# Minibinder mutations against an OsmC family protein

The target is an OsmC family protein, or possibly one domain of it, from Thermosphaera aggregans. Its binding site combines an exposed strand, neighbouring helices and several loops. A 71-residue minibinder lays a short strand alongside the target's, crosses the surface with a loop and rests two helices against it.

Target sequence: MRLEKMEIPKVEVTAKYTASNPNVVLKARSIVREASELPEFGGVGNDFTPLEYMLASLASCEAFMFGMFAKMLSKKMPIVEISVEGEFGIGEGVKSLRIKYHISGIEEETALAIINQVKTTCPIYNTLVKACEKIFEEVIVKPS

Starting binder sequence: QSDAVREGDKGKPFPPNSPAIKKKMKKVAKEVAKKFKEKFGEEVDFGIKEAKTDEDYNKLMTEVLFVYLKL

In silico complex, binder last:
């Protein structure tokens, strides 16, 4: 039997603005979080902004995928730190992204293979590849 | 020792998978298929014979991961 193609379940987030709350309330499943804005855009700046949530979604997706592939492919316990910088314009969307992977605790060759698997698998990365022309990537592997 | 630094462009893979990495990918795929059969009684075909390019191998590993996560 060939296993049917596995799909990620549908996901939903609701965002609620009320005049009595300076932040927007976000809900997904039974989890509640908030989004803020920078004071320049009328917010208090005490939580992630929508742009920061966008970058965090990419960084966290790749970090989770890295961990899963690493566990499957290696007996070592590598560490990955992923930073994502974005340049944005109002009405222009994402002008450029810079993704940096800092990896330690695994051989460089294996680390690069895992990153390639992450990029192939991550739905957020693959969405941004379609939407953003300037994506710069850098993998930094600490010596073993 | 200095850090190893590799720069990449949007959508392009880093250096191609070496024969050693491809062998490891195949070994893992076989192990995952075996464990899946042991747990659920069903065969899994990841299409290892059909994989030719680095992109083929990377996509194959996506499927292997999703089966692995069920174990």
């Amino acid at each position: 039997m060939r296993l049917e193609k596995m799909e990620i379940p549908k996901v939903e987030v609701t965002a609620k603005y009320t005049a009595s709350n300076p932040n927007v309330v976000l809900k997904a499943r039974s989890i509640v979080r908030e989004a803020s804005e920078l004071p320049e855009f009328g917010g208090v700046g005490n939580d992630f902004t929508p742009l920061e949530y966008m970058l965090a979604s990419l960084a966290s997706c790749e970090a989770f995928m890295f961990g899963m592939f690493a566990k499957m492919l290696s007996k070592k316990m590598p560490i990955v730190e992923i930073s994502v910088e974005g340049e944005f314009g109002i009405g222009e969307g994402v002008k450029s992204l810079r993704i940096k992977y800092h990896i330690s605790g695994i051989e460089e060759e294996t680390a690069l293979a895992i990153i390639n698997q992450v990029k192939t698998t991550c739905p957020i990365y693959n969405t941004l590849v379609k939407a953003c022309e300037k994506i710069f990537e850098e993998v930094i592997v600490k010596p073993s | 020792q200095s850090d190893a630094v590799r720069e990449g462009d949007k959508g392009k893979p880093f250096p191609p998978n070496s024969p050693a990495i491809k062998k490891k990918m195949k070994k893992v795929a076989k192990e995952v298929a075996k464990k899946f059969k042991e747990k659920f009684g069903e065969e899994v075909d990841f299409g290892i014979k059909e994989a030719k390019t680095d992109e083929d191998y990377n996509k194959l590993m996506t499927e292997v991961l999703f089966v692995y996560l069920k174990l």

All structures and binding effects here come from computation, not experiment. Each design mutates the incumbent, the best binder so far, and is compared with it.

## Alanine in place of Val44, isoleucine in place of Leu69

Predicted binding is unchanged, so the starting binder remains the incumbent. Loop position 44 only grazes the target's Met1 with either side chain. In the second helix, isoleucine loosens leucine's contact with target Met68, at no evident cost.

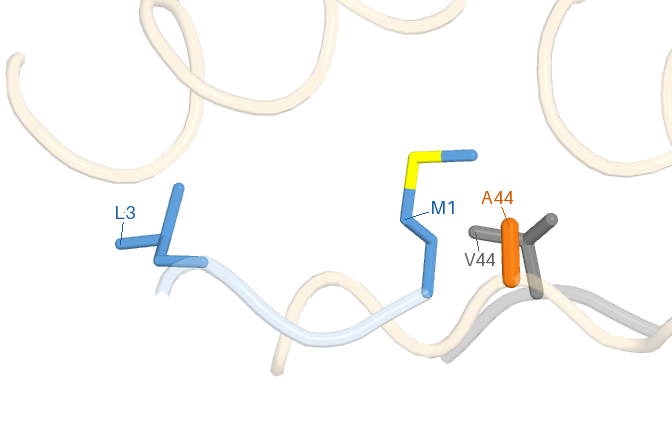
Alanine replaces Val44 near target Met1 and Leu3, with the old side chain gray, the new one orange and target residues blue, as in all close-ups. Each close-up shows one of several predicted models, with close polar atoms joined by dashes; the text follows the consensus of the predictions, so the two can differ.

## Asparagine in place of Asp3

This mutation leaves predicted binding unchanged and is not kept. Just before the binder's strand, aspartate touches the target's Ile140 and Lys142, while asparagine retains only Ile140. The negative charge seems dispensable.

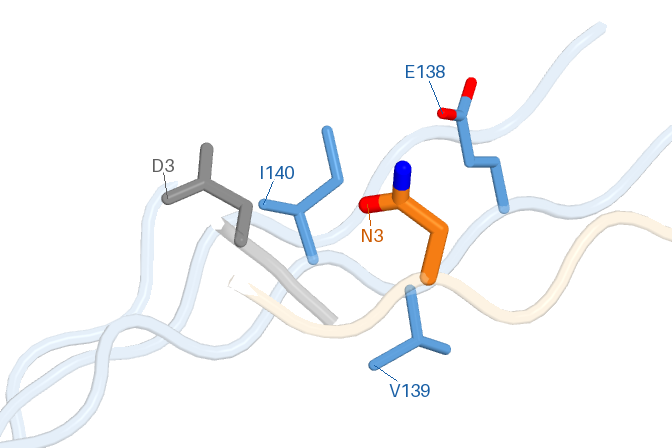
Asparagine replaces Asp3 near target Glu138, Val139 and Ile140, with the old binder overlaid on the new pose.

## Glutamine in place of Tyr68

Predicted binding holds level, and the incumbent stays. Both side chains reach from the second helix to the target's Met72, suggesting that this contact needs no aromatic ring.

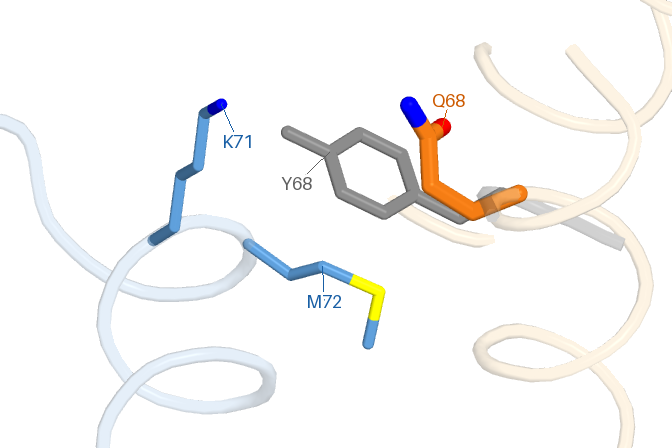
Glutamine replaces Tyr68 beside target Lys71 and Met72.

## Alanine in place of Pro15

Predicted binding is improved, and this design becomes the incumbent. Proline in the binder's loop leans against target Leu112, whereas alanine makes a backbone hydrogen bond to target Asn116. Proline lacks an amide hydrogen and restricts the backbone, so replacing it plausibly lets the loop settle against the target's helix.

Nearby, the backbone of binder Asp9 gains a hydrogen bond to target Lys119, while binder Lys10 loses its backbone pairing with target Ile135.

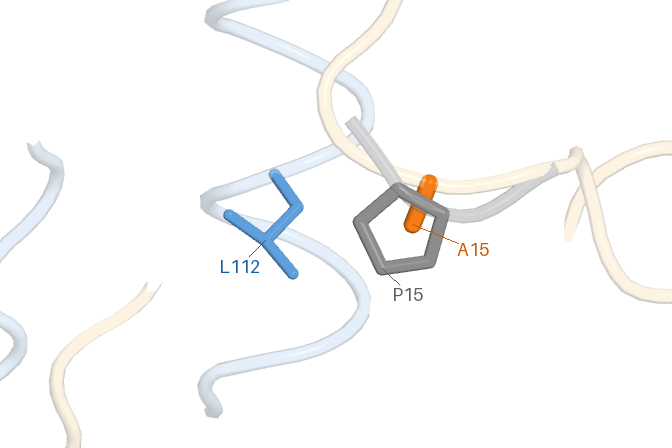
Alanine replaces Pro15 near target Leu112.

## Serine in place of Ala4

The mutation is dropped, with predicted binding unchanged. This strand position keeps its backbone pairing with target Val141 and its contact with target Glu108. Serine adds a hydrogen bond to that glutamate, perhaps merely replacing one made with water.

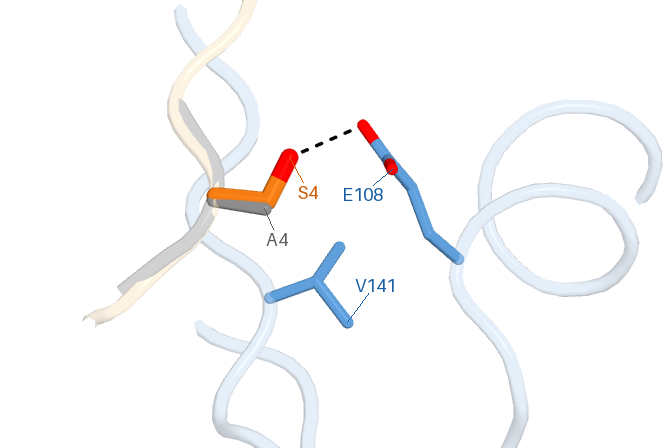
Serine replaces Ala4 beside target Glu108 and Val141.

## Glutamine in place of Phe66

Again predicted binding is unchanged, and the incumbent stands. Phenylalanine in the second helix rests against the target's Met6. Glutamine preserves the contact and hydrogen-bonds to that residue's backbone, which may offset losing the ring.

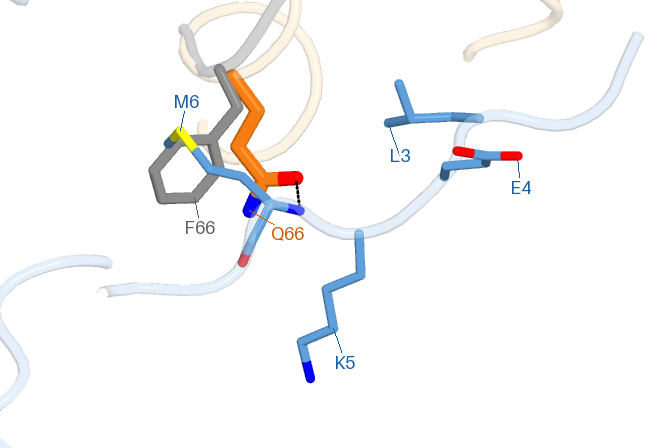
Glutamine replaces Phe66 near target Leu3, Glu4, Lys5 and Met6.

## Serine in place of Val5, glutamate in place of Leu65

Together these give reduced predicted binding and are discarded. On the binder's strand, valine covers target Glu138 and Ile140, while serine offers only a hydrogen bond to Glu138. In the second helix, leucine nestles among target Met68, Phe69 and Met72, and glutamate loses Phe69.

Putting a charge in that greasy patch is probably costly, but either mutation could contribute.

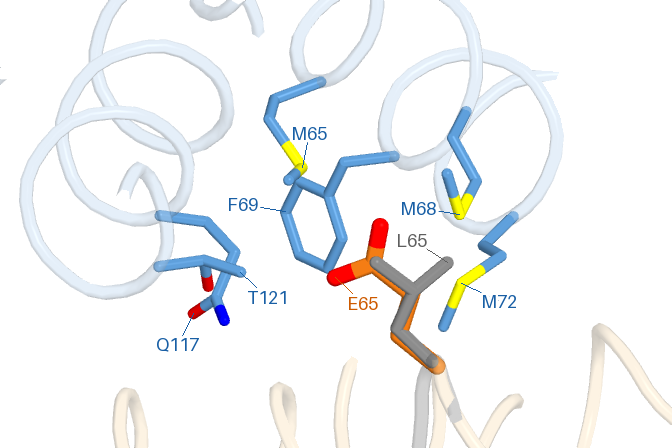
Glutamate replaces Leu65 among target Met65, Met68, Phe69, Met72, Gln117 and Thr121.

## Leucine in place of Val44

Predicted binding does not move, so valine stays. In the incumbent it touches target Met1, while the larger leucine only skims Met1 and Leu3. As with alanine earlier, this loop position appears peripheral.

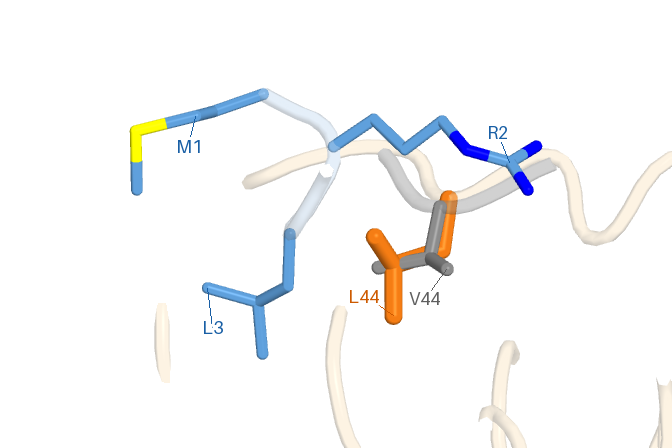
Leucine replaces Val44 near target Met1, Arg2 and Leu3.

## Leucine in place of Phe14, serine in place of Ala15

The pair leaves predicted binding unchanged and is not adopted. Phenylalanine spreads from the binder's loop over target Tyr101, Leu112, Ile115, Lys119, Glu137, Glu138 and Val139. Of those, leucine keeps just Ile115 and Val139.

Both positions retain their backbone hydrogen bonds to target Asn116. The ring's broad reach may be unnecessary, though new contacts from the binder's first helix could be compensating.

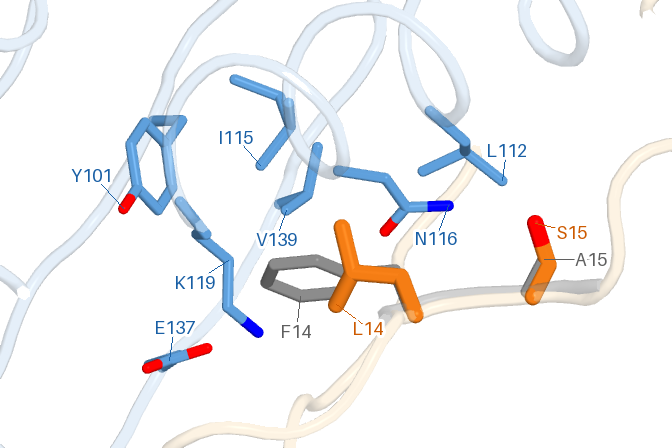
Leucine replaces Phe14 and serine replaces Ala15 near target Leu112, Ile115, Asn116 and Val139.

## Alanine in place of Ser18

With predicted binding unchanged, the incumbent is retained. This loop position trades a hydrogen bond to target Glu109 for simple contact with it. Binder Asn17 gains a hydrogen bond to target Asn116, possibly balancing the loss.

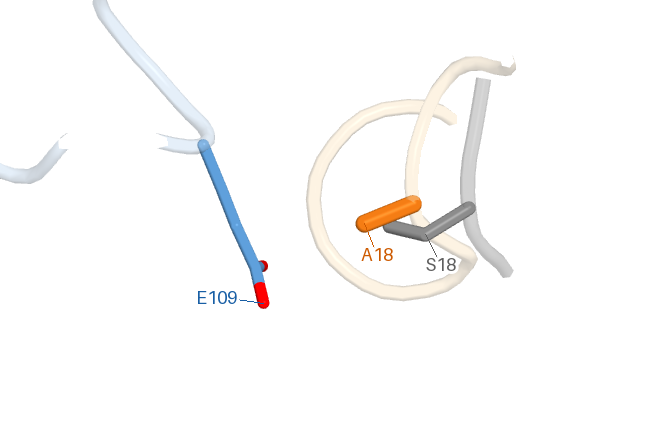
Alanine replaces Ser18 beside target Glu109.

## Lysine in place of Glu7

Reversing the charge leaves predicted binding unchanged, and glutamate stays. It sits on the binder's strand close to the similarly charged target Glu138. Lysine removes that potential repulsion but hardly reaches target Glu137 or Glu138, so charge alone seems to matter little here.

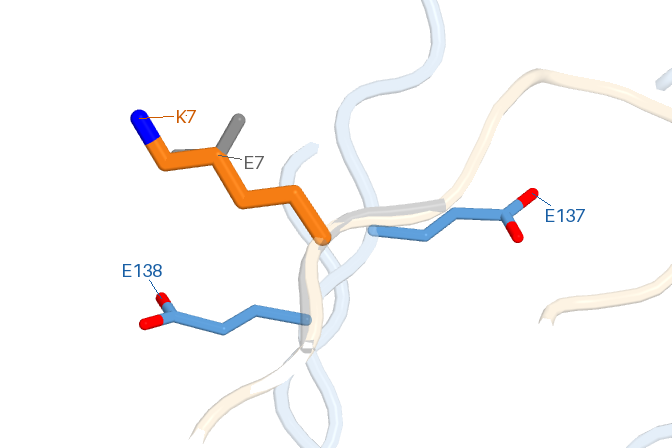
Lysine replaces Glu7 near target Glu137 and Glu138.

## Valine in place of Asn58, serine in place of Thr62

Predicted binding is reduced, and neither mutation survives. Both lie in the second helix. Valine still touches target Gln117 and Thr120, but a backbone hydrogen bond to Gln117 replaces asparagine's side-chain bond. Serine keeps threonine's hydrogen bond to target Thr121 but, lacking the methyl group, loses the snug fit against it. Either change could explain the decline.

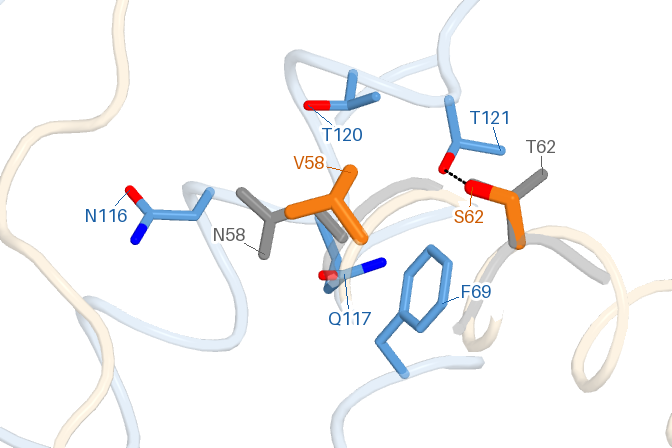
Valine replaces Asn58 and serine replaces Thr62 near target Gln117, Thr120 and Thr121.

## Histidine in place of Glu63, arginine in place of Val64

Predicted binding is greatly reduced, and the design is rejected. In the incumbent's second helix, Glu63 touches target Met1 and Val64 touches target Met72. The mutant cannot be placed reliably on the target, so its contacts offer no explanation. A bulky, charged arginine may suit the methionine surface poorly, but its effect cannot be separated from histidine's.

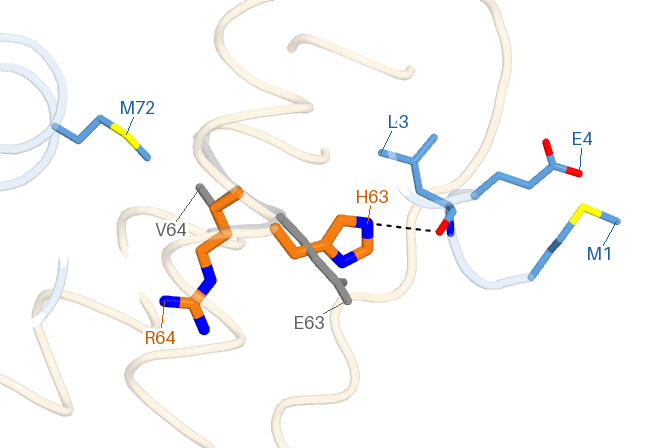
Histidine replaces Glu63 and arginine replaces Val64, shown with target Met1, Leu3, Glu4 and Met72.

## Tyrosine in place of Arg6

This design shows improved predicted binding and takes over as incumbent. On the binder's strand, arginine's salt bridge to target Glu108 gives way to a hydrogen bond from tyrosine. Contact with target Leu112 and backbone pairing with target Val139 persist. The rigid ring may cover the leucine better than a flexible, charged chain does, while still offering the glutamate a partner.

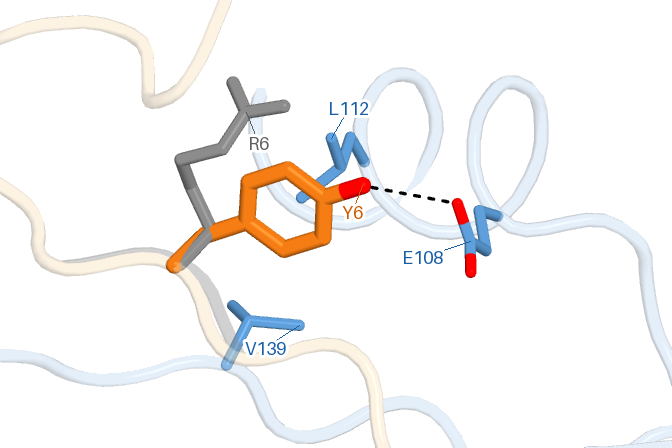
Tyrosine replaces Arg6 beside target Glu108, Leu112 and Val139.

## Tyrosine in place of Glu7, valine in place of Phe14

Predicted binding is improved, and both mutations enter the incumbent. Tyrosine lies against target Glu138, replacing a like-charge encounter. Valine reaches less widely than phenylalanine but keeps target Leu112, Ile115 and Val139, along with the backbone hydrogen bond to Asn116.

Binder Ala15 now touches target Leu112 and binder Asn17 hydrogen-bonds to target Asn116, suggesting a better-seated loop. Neither mutation is tested alone, though the earlier lysine at position 7 suggests that removing the repulsion is not enough.

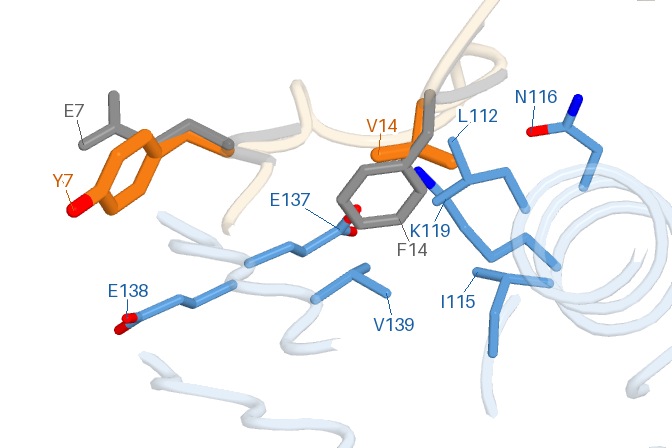
Tyrosine replaces Glu7 and valine replaces Phe14 near target Leu112, Ile115, Glu138 and Val139.

## Aspartate in place of Lys12, glycine in place of Asn58

These mutations leave predicted binding sharply reduced and are discarded. Loop position 12 keeps its backbone hydrogen bond to target Lys119. Asparagine rests against target Asn116 and Thr120, whereas glycine only brushes Gln117 and Thr120. Binder Val14 also loses target Leu112 and Ile115, and binder Ala15 loses Leu112.

Glycine may weaken the second helix, or the charge reversal may shift the loop; this design cannot distinguish them.

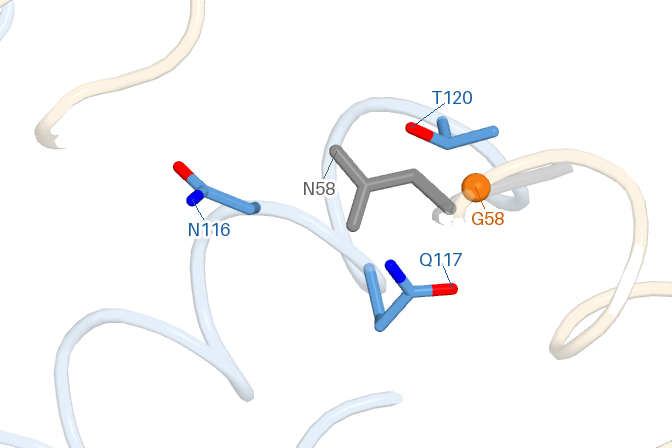
Glycine replaces Asn58 near target Asn116, Gln117 and Thr120.

## The final binder

The best design carries tyrosine in place of both Arg6 and Glu7, valine in place of Phe14 and alanine in place of Pro15. Its predicted binding is greatly improved over the start, and its interface is modelled with confidence.

Final binder sequence: QSDAVYYGDKGKPVAPNSPAIKKKMKKVAKEVAKKFKEKFGEEVDFGIKEAKTDEDYNKLMTEVLFVYLKL

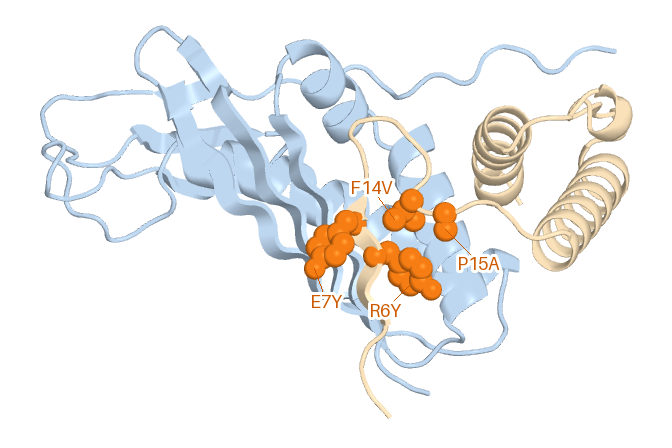
The final complex shows the target in pale blue and the binder in pale orange, with side chains that differ from the start as orange spheres.

## What this target wants

The predictions favor a binder strand whose positions 4, 6 and 8 pair with the backbone of target Val141, Val139 and Glu137. Tyrosine suits position 6, combining nonpolar cover for target Leu112 with a hydrogen bond to Glu108. In the loop, they favor alanine over proline at 15 and backbone hydrogen bonds to target Asn116 and Lys119. A compact hydrophobic residue at 14 does well together with tyrosine at 7.

In the second helix, the predictions favor keeping nonpolar Val64 and Leu65 against the target's methionine-rich patch, and Asn58 and Thr62 against target Thr120 and Thr121. Charges at 64 or 65, valine or glycine at 58, and serine at 5 or 62 are best avoided, as are aspartate at 12 and histidine at 63, although all this evidence comes from paired mutations. Binder positions 3, 4, 18, 44, 66, 68 and 69 tolerate the substitutions tried without a predicted gain.